The target was a bacterial HNH nuclease domain-containing protein.

Target sequence: MAVTHGHGNPSWTRDEVILALELYFECKGKIPGQSDPRVKALSELLRAFPHHSVAARKESFRNLDGVAFKFQNIRQVATGKGLGNVSRIDREVWDELGRDPARVNYLAGLIRANVEMAGRLSEESGADDVFLEGKIVTEVHVRRERDPKLRKRLVDKRRKDGGLSCDICRCTPPSKASQLHEAVYEVHHLVPLSAGQERATRLEDLALLCANCHRMLHRVIAQAKRWLSIEEAKITISESCVWRPNDVD

Starting minibinder sequence: SENEIDFNEDLMKVIKPLIKKAEEYLKENPDVDLVKIEFRDGDKDYYLFVKQDGDQDLQKVKR

Modelled complex:
Amino acid sequence: MAVTHGHGNPSWTRDEVILALELYFECKGKIPGQSDPRVKALSELLRAFPHHSVAARKESFRNLDGVAFKFQNIRQVATGKGLGNVSRIDREVWDELGRDPARVNYLAGLIRANVEMAGRLSEESGADDVFLEGKIVTEVHVRRERDPKLRKRLVDKRRKDGGLSCDICRCTPPSKASQLHEAVYEVHHLVPLSAGQERATRLEDLALLCANCHRMLHRVIAQAKRWLSIEEAKITISESCVWRPNDVD
Amino acid sequence: SENEIDFNEDLMKVIKPLIKKAEEYLKENPDVDLVKIEFRDGDKDYYLFVKQDGDQDLQKVKR
Repeated sequence: MAVTHGHGNPSWTRDEVILALELYFECKGKIPGQSDPRVKALSELLRAFPHHSVAARKESFRNLDGVAFKFQNIRQVATGKGLGNVSRIDREVWDELGRDPARVNYLAGLIRANVEMAGRLSEESGADDVFLEGKIVTEVHVRRERDPKLRKRLVDKRRKDGGLSCDICRCTPPSKASQLHEAVYEVHHLVPLSAGQERATRLEDLALLCANCHRMLHRVIAQAKRWLSIEEAKITISESCVWRPNDVD
Repeated sequence: SENEIDFNEDLMKVIKPLIKKAEEYLKENPDVDLVKIEFRDGDKDYYLFVKQDGDQDLQKVKR
């Protein structure tokens, strides 16, 4: 066996494997032929992916052959038949998601939406509800942002710590109906989704914001084209308008 | 099309033992990041890549 010089393409990431797994499930566990237009569409999507620098990519990066070969890896991990062993990330994705095609479909939809938003951010400013500066990570961020248990843990902790309030404007719930209190607030991650944020979310990484401040923060982040801390956001919001915490004009 | 790899049973039977050999080499040589194997199947030449993280890739050799 000859060990030769040269570099391969970047390894498949979790997001990329999830996209391939979605198509594998759509094909009902059968490897789609390379003439299948969905294989071409997947190849084109992966090549548009922002996670890998252009300099790291070979000409063959995620071409039809590369995608077709990845399906052999997925079949191996799914059935035990095929090429023998698979990558660590292939196994991790299968162990987590292999029995949940609906979840894979959901996550793949989020990945596609984030890739499109990253592209639009490079071309346009002021896009509402976009928090990512050209980076897309589904495994940690989506779990952190859409985990009902994480939201519940944050709300429960804040009630114990003195009650619910907005971390920017300090507003408290305007109703005595306790089931409505948490509807006032949204969870915001203090640390942006980047390649270094692959750990489980800690409660100290979260802010609790009222809908108004959350929406304004999204707009300020989009205008700045970078992630802002809560303290930076407070300053920017205060300097940009007459709105003040706990004041209503 | 003519330039695309045909992932048939015969090709998979050639690749599987090469992956195993590459993985054994990588286990014995933890400071090697990547094994590249050039092989022929029929009249076509290929590069098989295997990494320490288990990532695998297959490319046609350009002529």

All structures and binding outcomes here are computed predictions, not measurements.

The first candidate, K16M/Q56E, was predicted to destabilize the complex. Binder position 16 still lay against target L83, but E56 lost the hydrogen bonds that Q56 had made to target N73 and the N85 backbone. Glutamate lacks glutamine's donor group, a plausible cause, although neither replacement was tested alone.

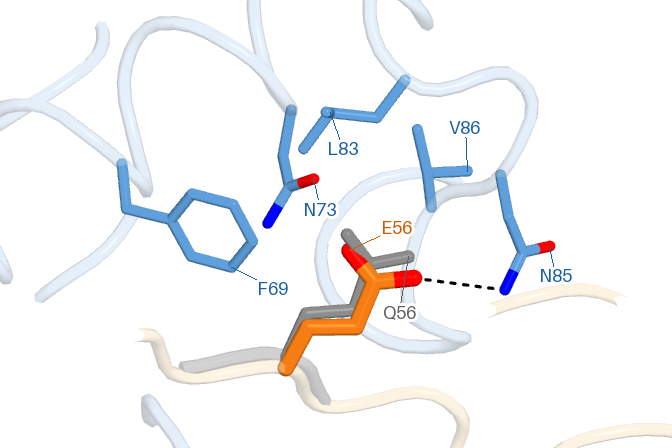
Q56E is shown with the old side chain gray, the new one orange, and target F69, N73 and N85 blue. The close-ups each come from a single predicted structure, whose polar contacts are dashed; the text counts only contacts that most of the models share.

E4S/K36Y left predicted stability about unchanged. Binder position 4 stayed against target Q34, while position 36, in the first strand, traded contact with target T4 for packing and a backbone hydrogen bond with A2. The starting sequence remained the working design.

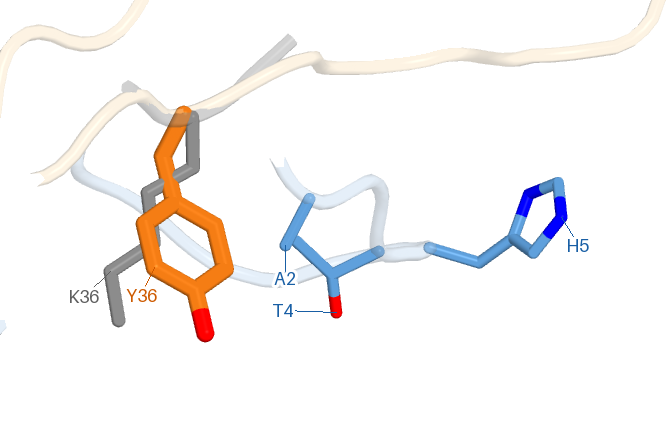
K36Y is shown beside target A2, T4 and H5.

F7L/I15V was predicted to destabilize the complex greatly, and the binder could not be placed reliably. Its loop residue F7 had rested on target A68 and F69, and its helical I15 on F69 and L83. Shrinking both side chains may have left this hydrophobic patch poorly covered.

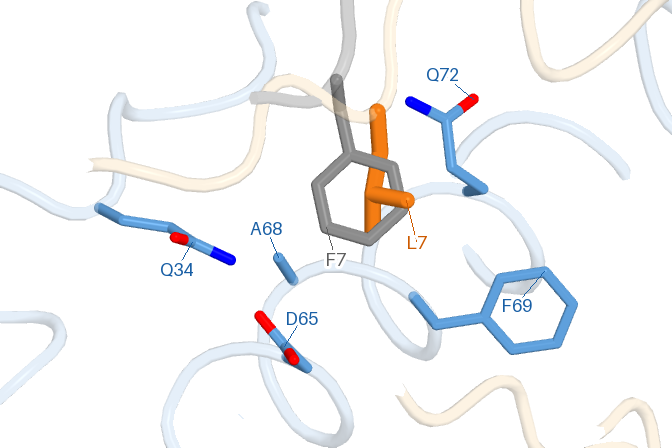
F7L is shown near target A68, F69 and Q72.

K51N, in the binder's second strand, was predicted to destabilize the complex. Asparagine kept the hydrogen bond to target S11 but lost the one to the N9 backbone, perhaps for lack of reach. New salt bridges from binder D53 and D55 to target R88 and K70 did not compensate.

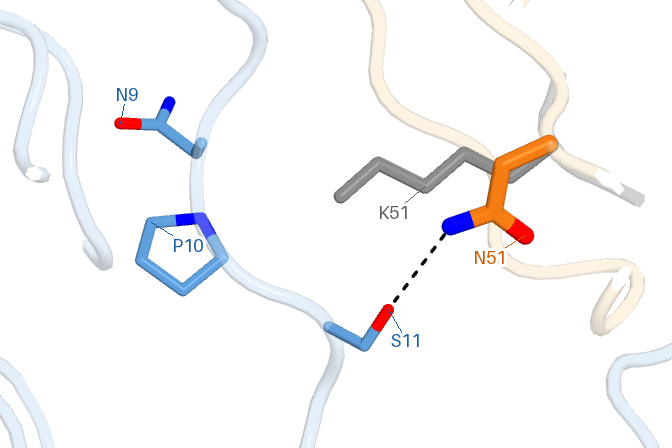
K51N appears with target N9, P10 and S11.

Q56R, in the third strand, was predicted to stabilize the complex and gave the new working design. Arginine preserved glutamine's contacts with target F69, N73 and the N85 backbone, and added packing against N73 and V86 and further hydrogen bonding to N85. Its length and donor-rich tip probably suited this partly hydrophobic, partly polar site.

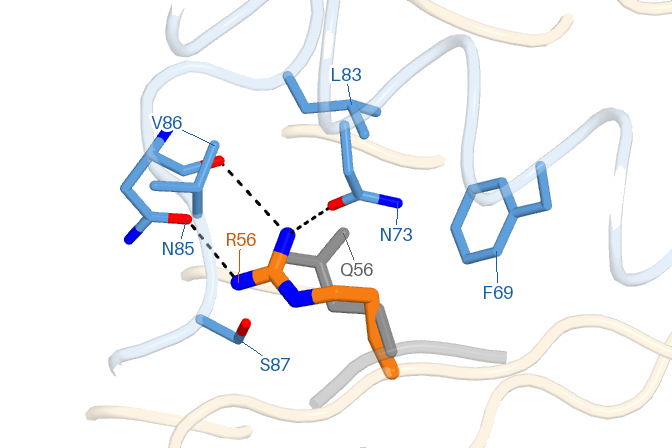
Q56R is shown among target F69, N73, N85 and V86.

With Q59N, the prediction was a greatly destabilized complex and no dependable binding arrangement. Binder Q59 had touched and hydrogen-bonded to target S60. Asparagine carries the same amide on a shorter stem, which may have fallen short of the target surface.

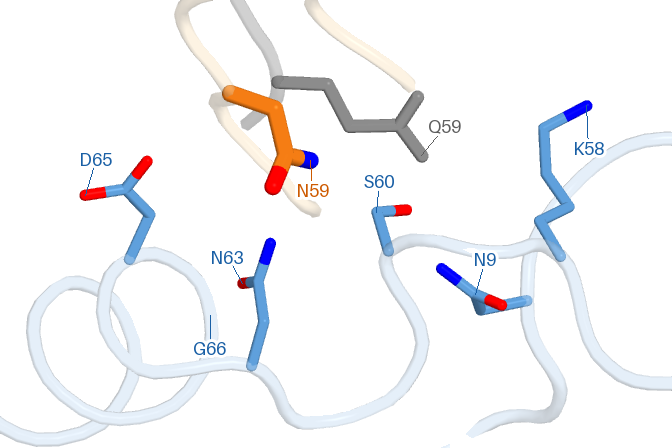
Q59N is overlaid on the earlier pose near target S60, N63 and G66.

D55Q/Q59R was predicted to destabilize the complex severely, leaving the binder's position uncertain. Binder D55 had lain against target S11 and hydrogen-bonded to the W12 backbone, while Q59 had engaged target S60. Both replacements changed length and charge, and their effects could not be separated.

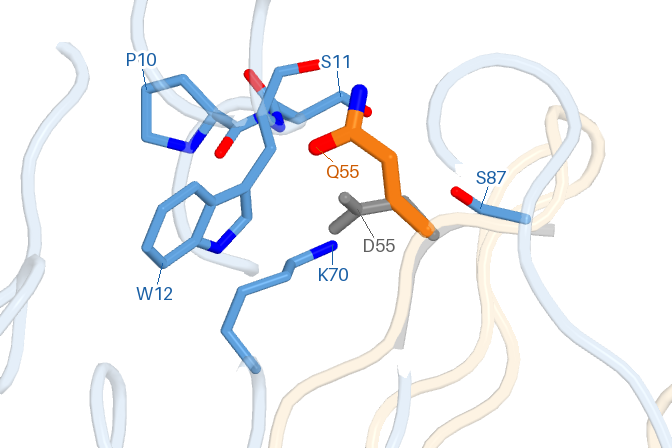
D55Q is overlaid on the earlier pose beside target S11, W12 and K70.

The candidate I5V/D55N was predicted to destabilize the complex greatly. Yet binder V5 still met target D65 and added a backbone hydrogen bond to Q34, and binder N55 kept the contacts with target S11 and W12. The contacts did not explain this result.

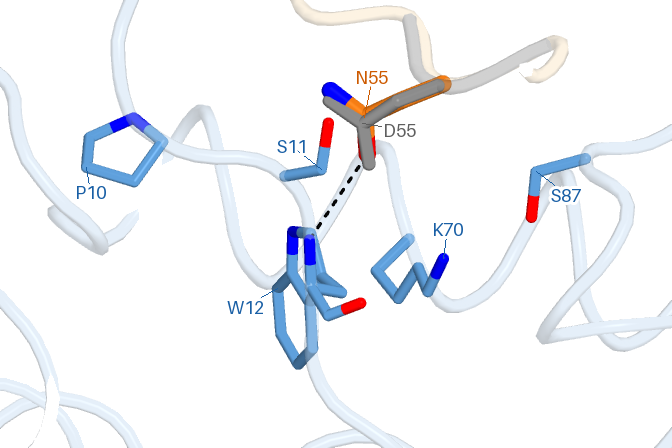
D55N appears with target S11, W12 and K70.

L34V/R56Q was predicted to destabilize the complex. Binder position 34 lost its backbone hydrogen bond with target T4 and only grazed G6. The return to glutamine at 56 gave up packing against target N73 and V86 and some bonding to N85, probably undoing the earlier gain.

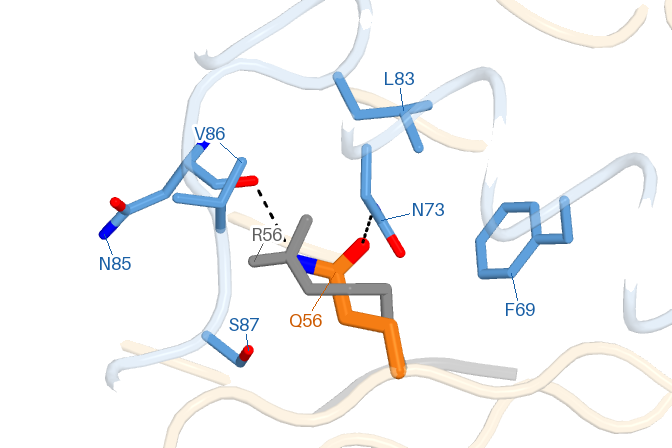
R56Q is shown among target F69, N73, N85 and V86.

For Y25F, in the binder's helix, strong destabilization of the complex was predicted, and no trustworthy placement emerged. Y25 had rested against target M1 and V3. The replacement removed only a hydroxyl, suggesting that this group mattered, though those packing contacts did not reveal why.

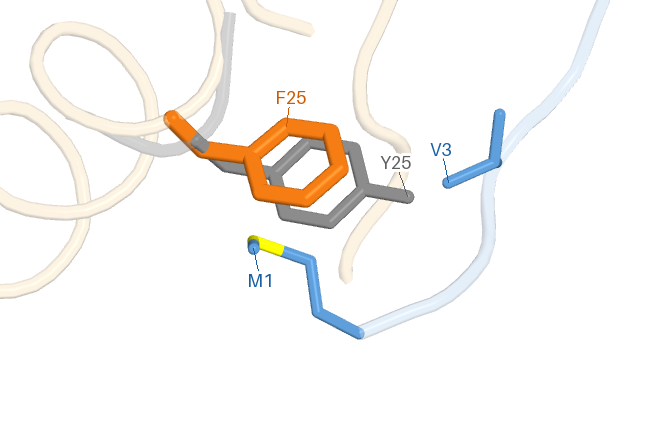
Y25F is laid onto the earlier pose next to target M1 and V3.

A22V/D33V was predicted to destabilize the complex sharply, with the binding geometry unresolved. Binder A22, in the helix, had only brushed target M1, as the loop residue D33 had target H5. Such faint contacts explained little, and the branched valines may instead have disturbed the binder's own fold.

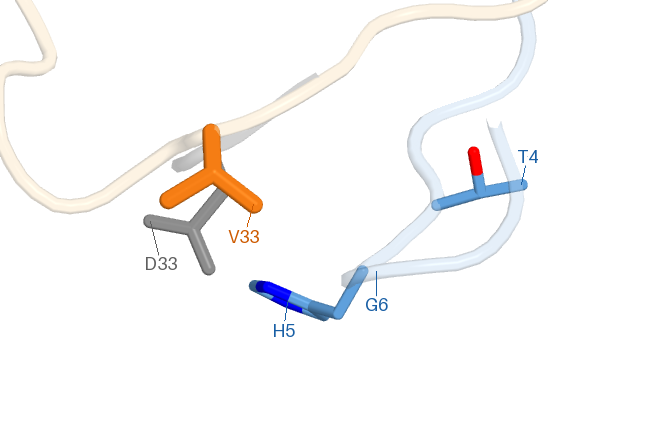
D33V is laid onto the earlier pose near target T4, H5 and G6.

The pair L34M/R56Q was predicted to destabilize the complex. Binder M34 kept the backbone hydrogen bond with target T4 and added packing against T4, H7 and G8, while Q56 again lacked arginine's wider contacts. The extra packing apparently could not offset that loss.

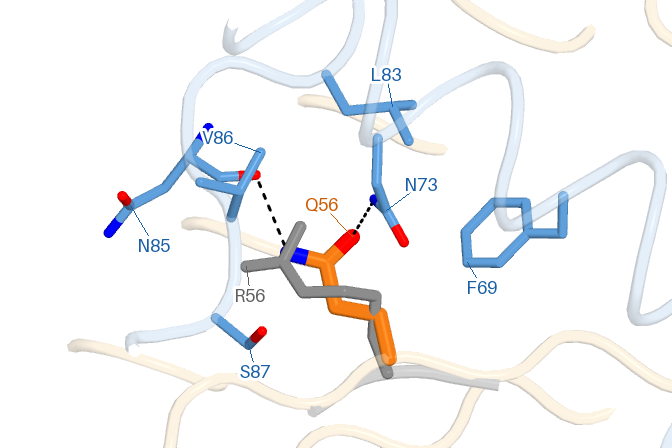
R56Q appears beside target N73, N85 and V86.

L34V/Q59F was predicted to stabilize the complex, and both replacements joined R56 in the working design. Binder V34 exchanged the backbone bond to target T4 for contact with H7. Binder F59 gave up hydrogen bonding to target S60 but lay across S60, N63 and G66. The ring's broader coverage may have outweighed the lost bond, though neither replacement could be credited alone.

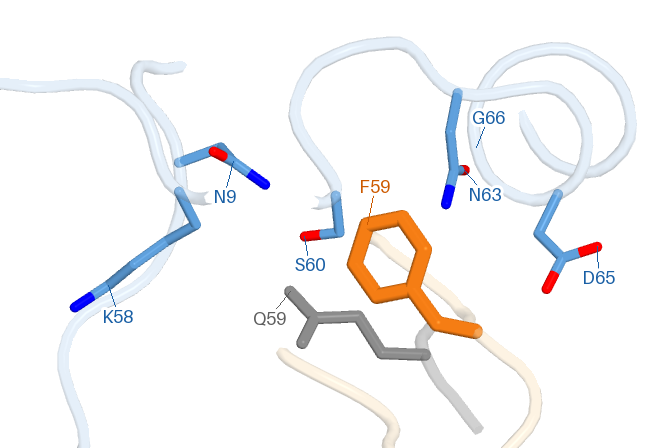
Q59F is shown with target S60, N63 and G66.

R56F was predicted to destabilize the complex greatly, and no convincing bound arrangement was found. Binder R56 had combined packing against target F69, N73 and V86 with hydrogen bonds to N73 and N85. A phenyl ring cannot donate such bonds, so bulk alone was probably insufficient here.

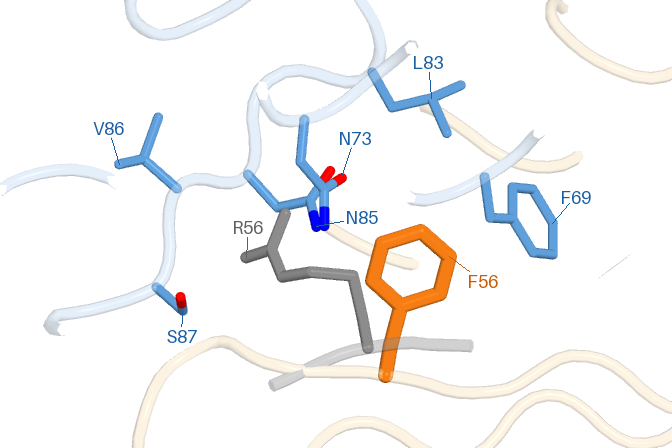
R56F appears among target F69, N73, N85 and V86.

I37V/K62R was predicted to stabilize the complex and was carried into the working design. Binder position 37, in the first strand, stayed against target M1. In the terminal loop, where K62 had by then no lasting contact, R62 formed a salt bridge to target D65 as binder K60 lost its own. Arginine may have paired better with that carboxylate, but its contribution was not isolated.

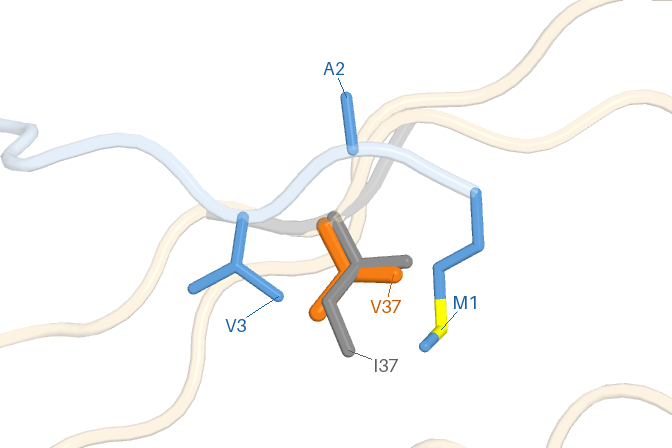
I37V is shown next to target M1, A2 and V3.

With D55R, the complex was predicted to be greatly destabilized, and the binder had no reliable placement. Binder D55 had sat against target S11 and bonded to the W12 backbone. A long, positive side chain probably could not stand in for that compact hydrogen-bond acceptor.

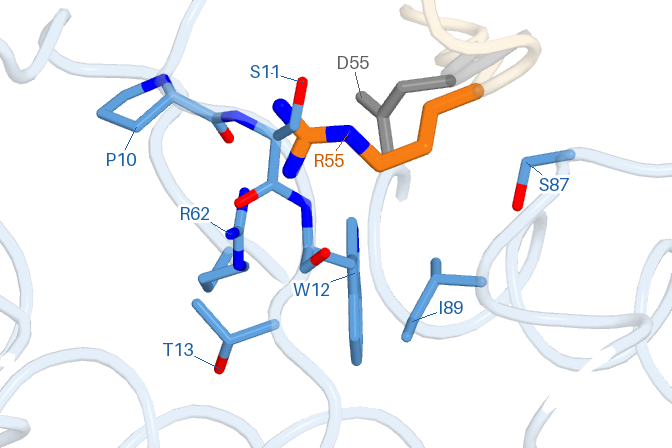
D55R is overlaid on the earlier pose near target S11, W12 and R62.

The best design overall carried L34V/I37V/Q56R/Q59F/K62R and was predicted to form a far more stable complex than the starting binder, with a confidently modelled interface.

Final sequence: SENEIDFNEDLMKVIKPLIKKAEEYLKENPDVDVVKVEFRDGDKDYYLFVKQDGDRDLFKVRR

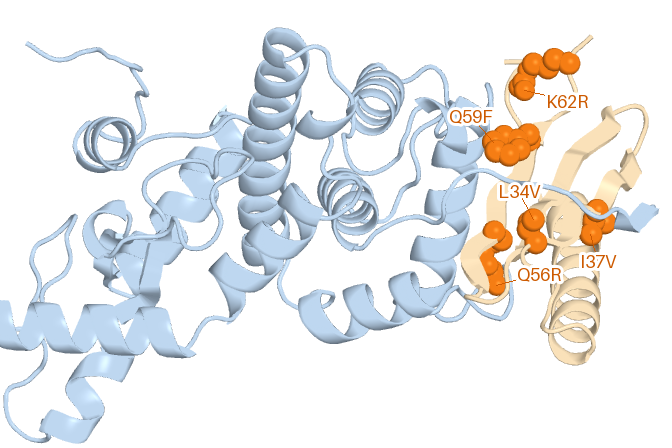
The whole final complex is shown with the target pale blue, the binder pale orange and the side chains that differ from the start as orange spheres.

The predictions favored a binder that covered the target's hydrophobic patch around F69 and L83 with substantial nonpolar side chains, here F7, M12, I15, L48 and L58. The clearest preference was for arginine at binder position 56, which both packed against the target and hydrogen-bonded to its N73 and N85. Along the target loop from N9 to W12, binder K51, D53 and D55 supplied hydrogen bonds, with lysine preferred to asparagine at 51 and every candidate that replaced D55 faring far worse. An aromatic ring at binder position 59, facing target S60 and N63, and arginine at 62, facing target D65, were favored in combination with V34 and V37, respectively. The predictions argued against an acidic or purely aromatic side chain at binder position 56, asparagine at 59, shrinking F7 and I15 together, removing the Y25 hydroxyl, and placing valines at both 22 and 33.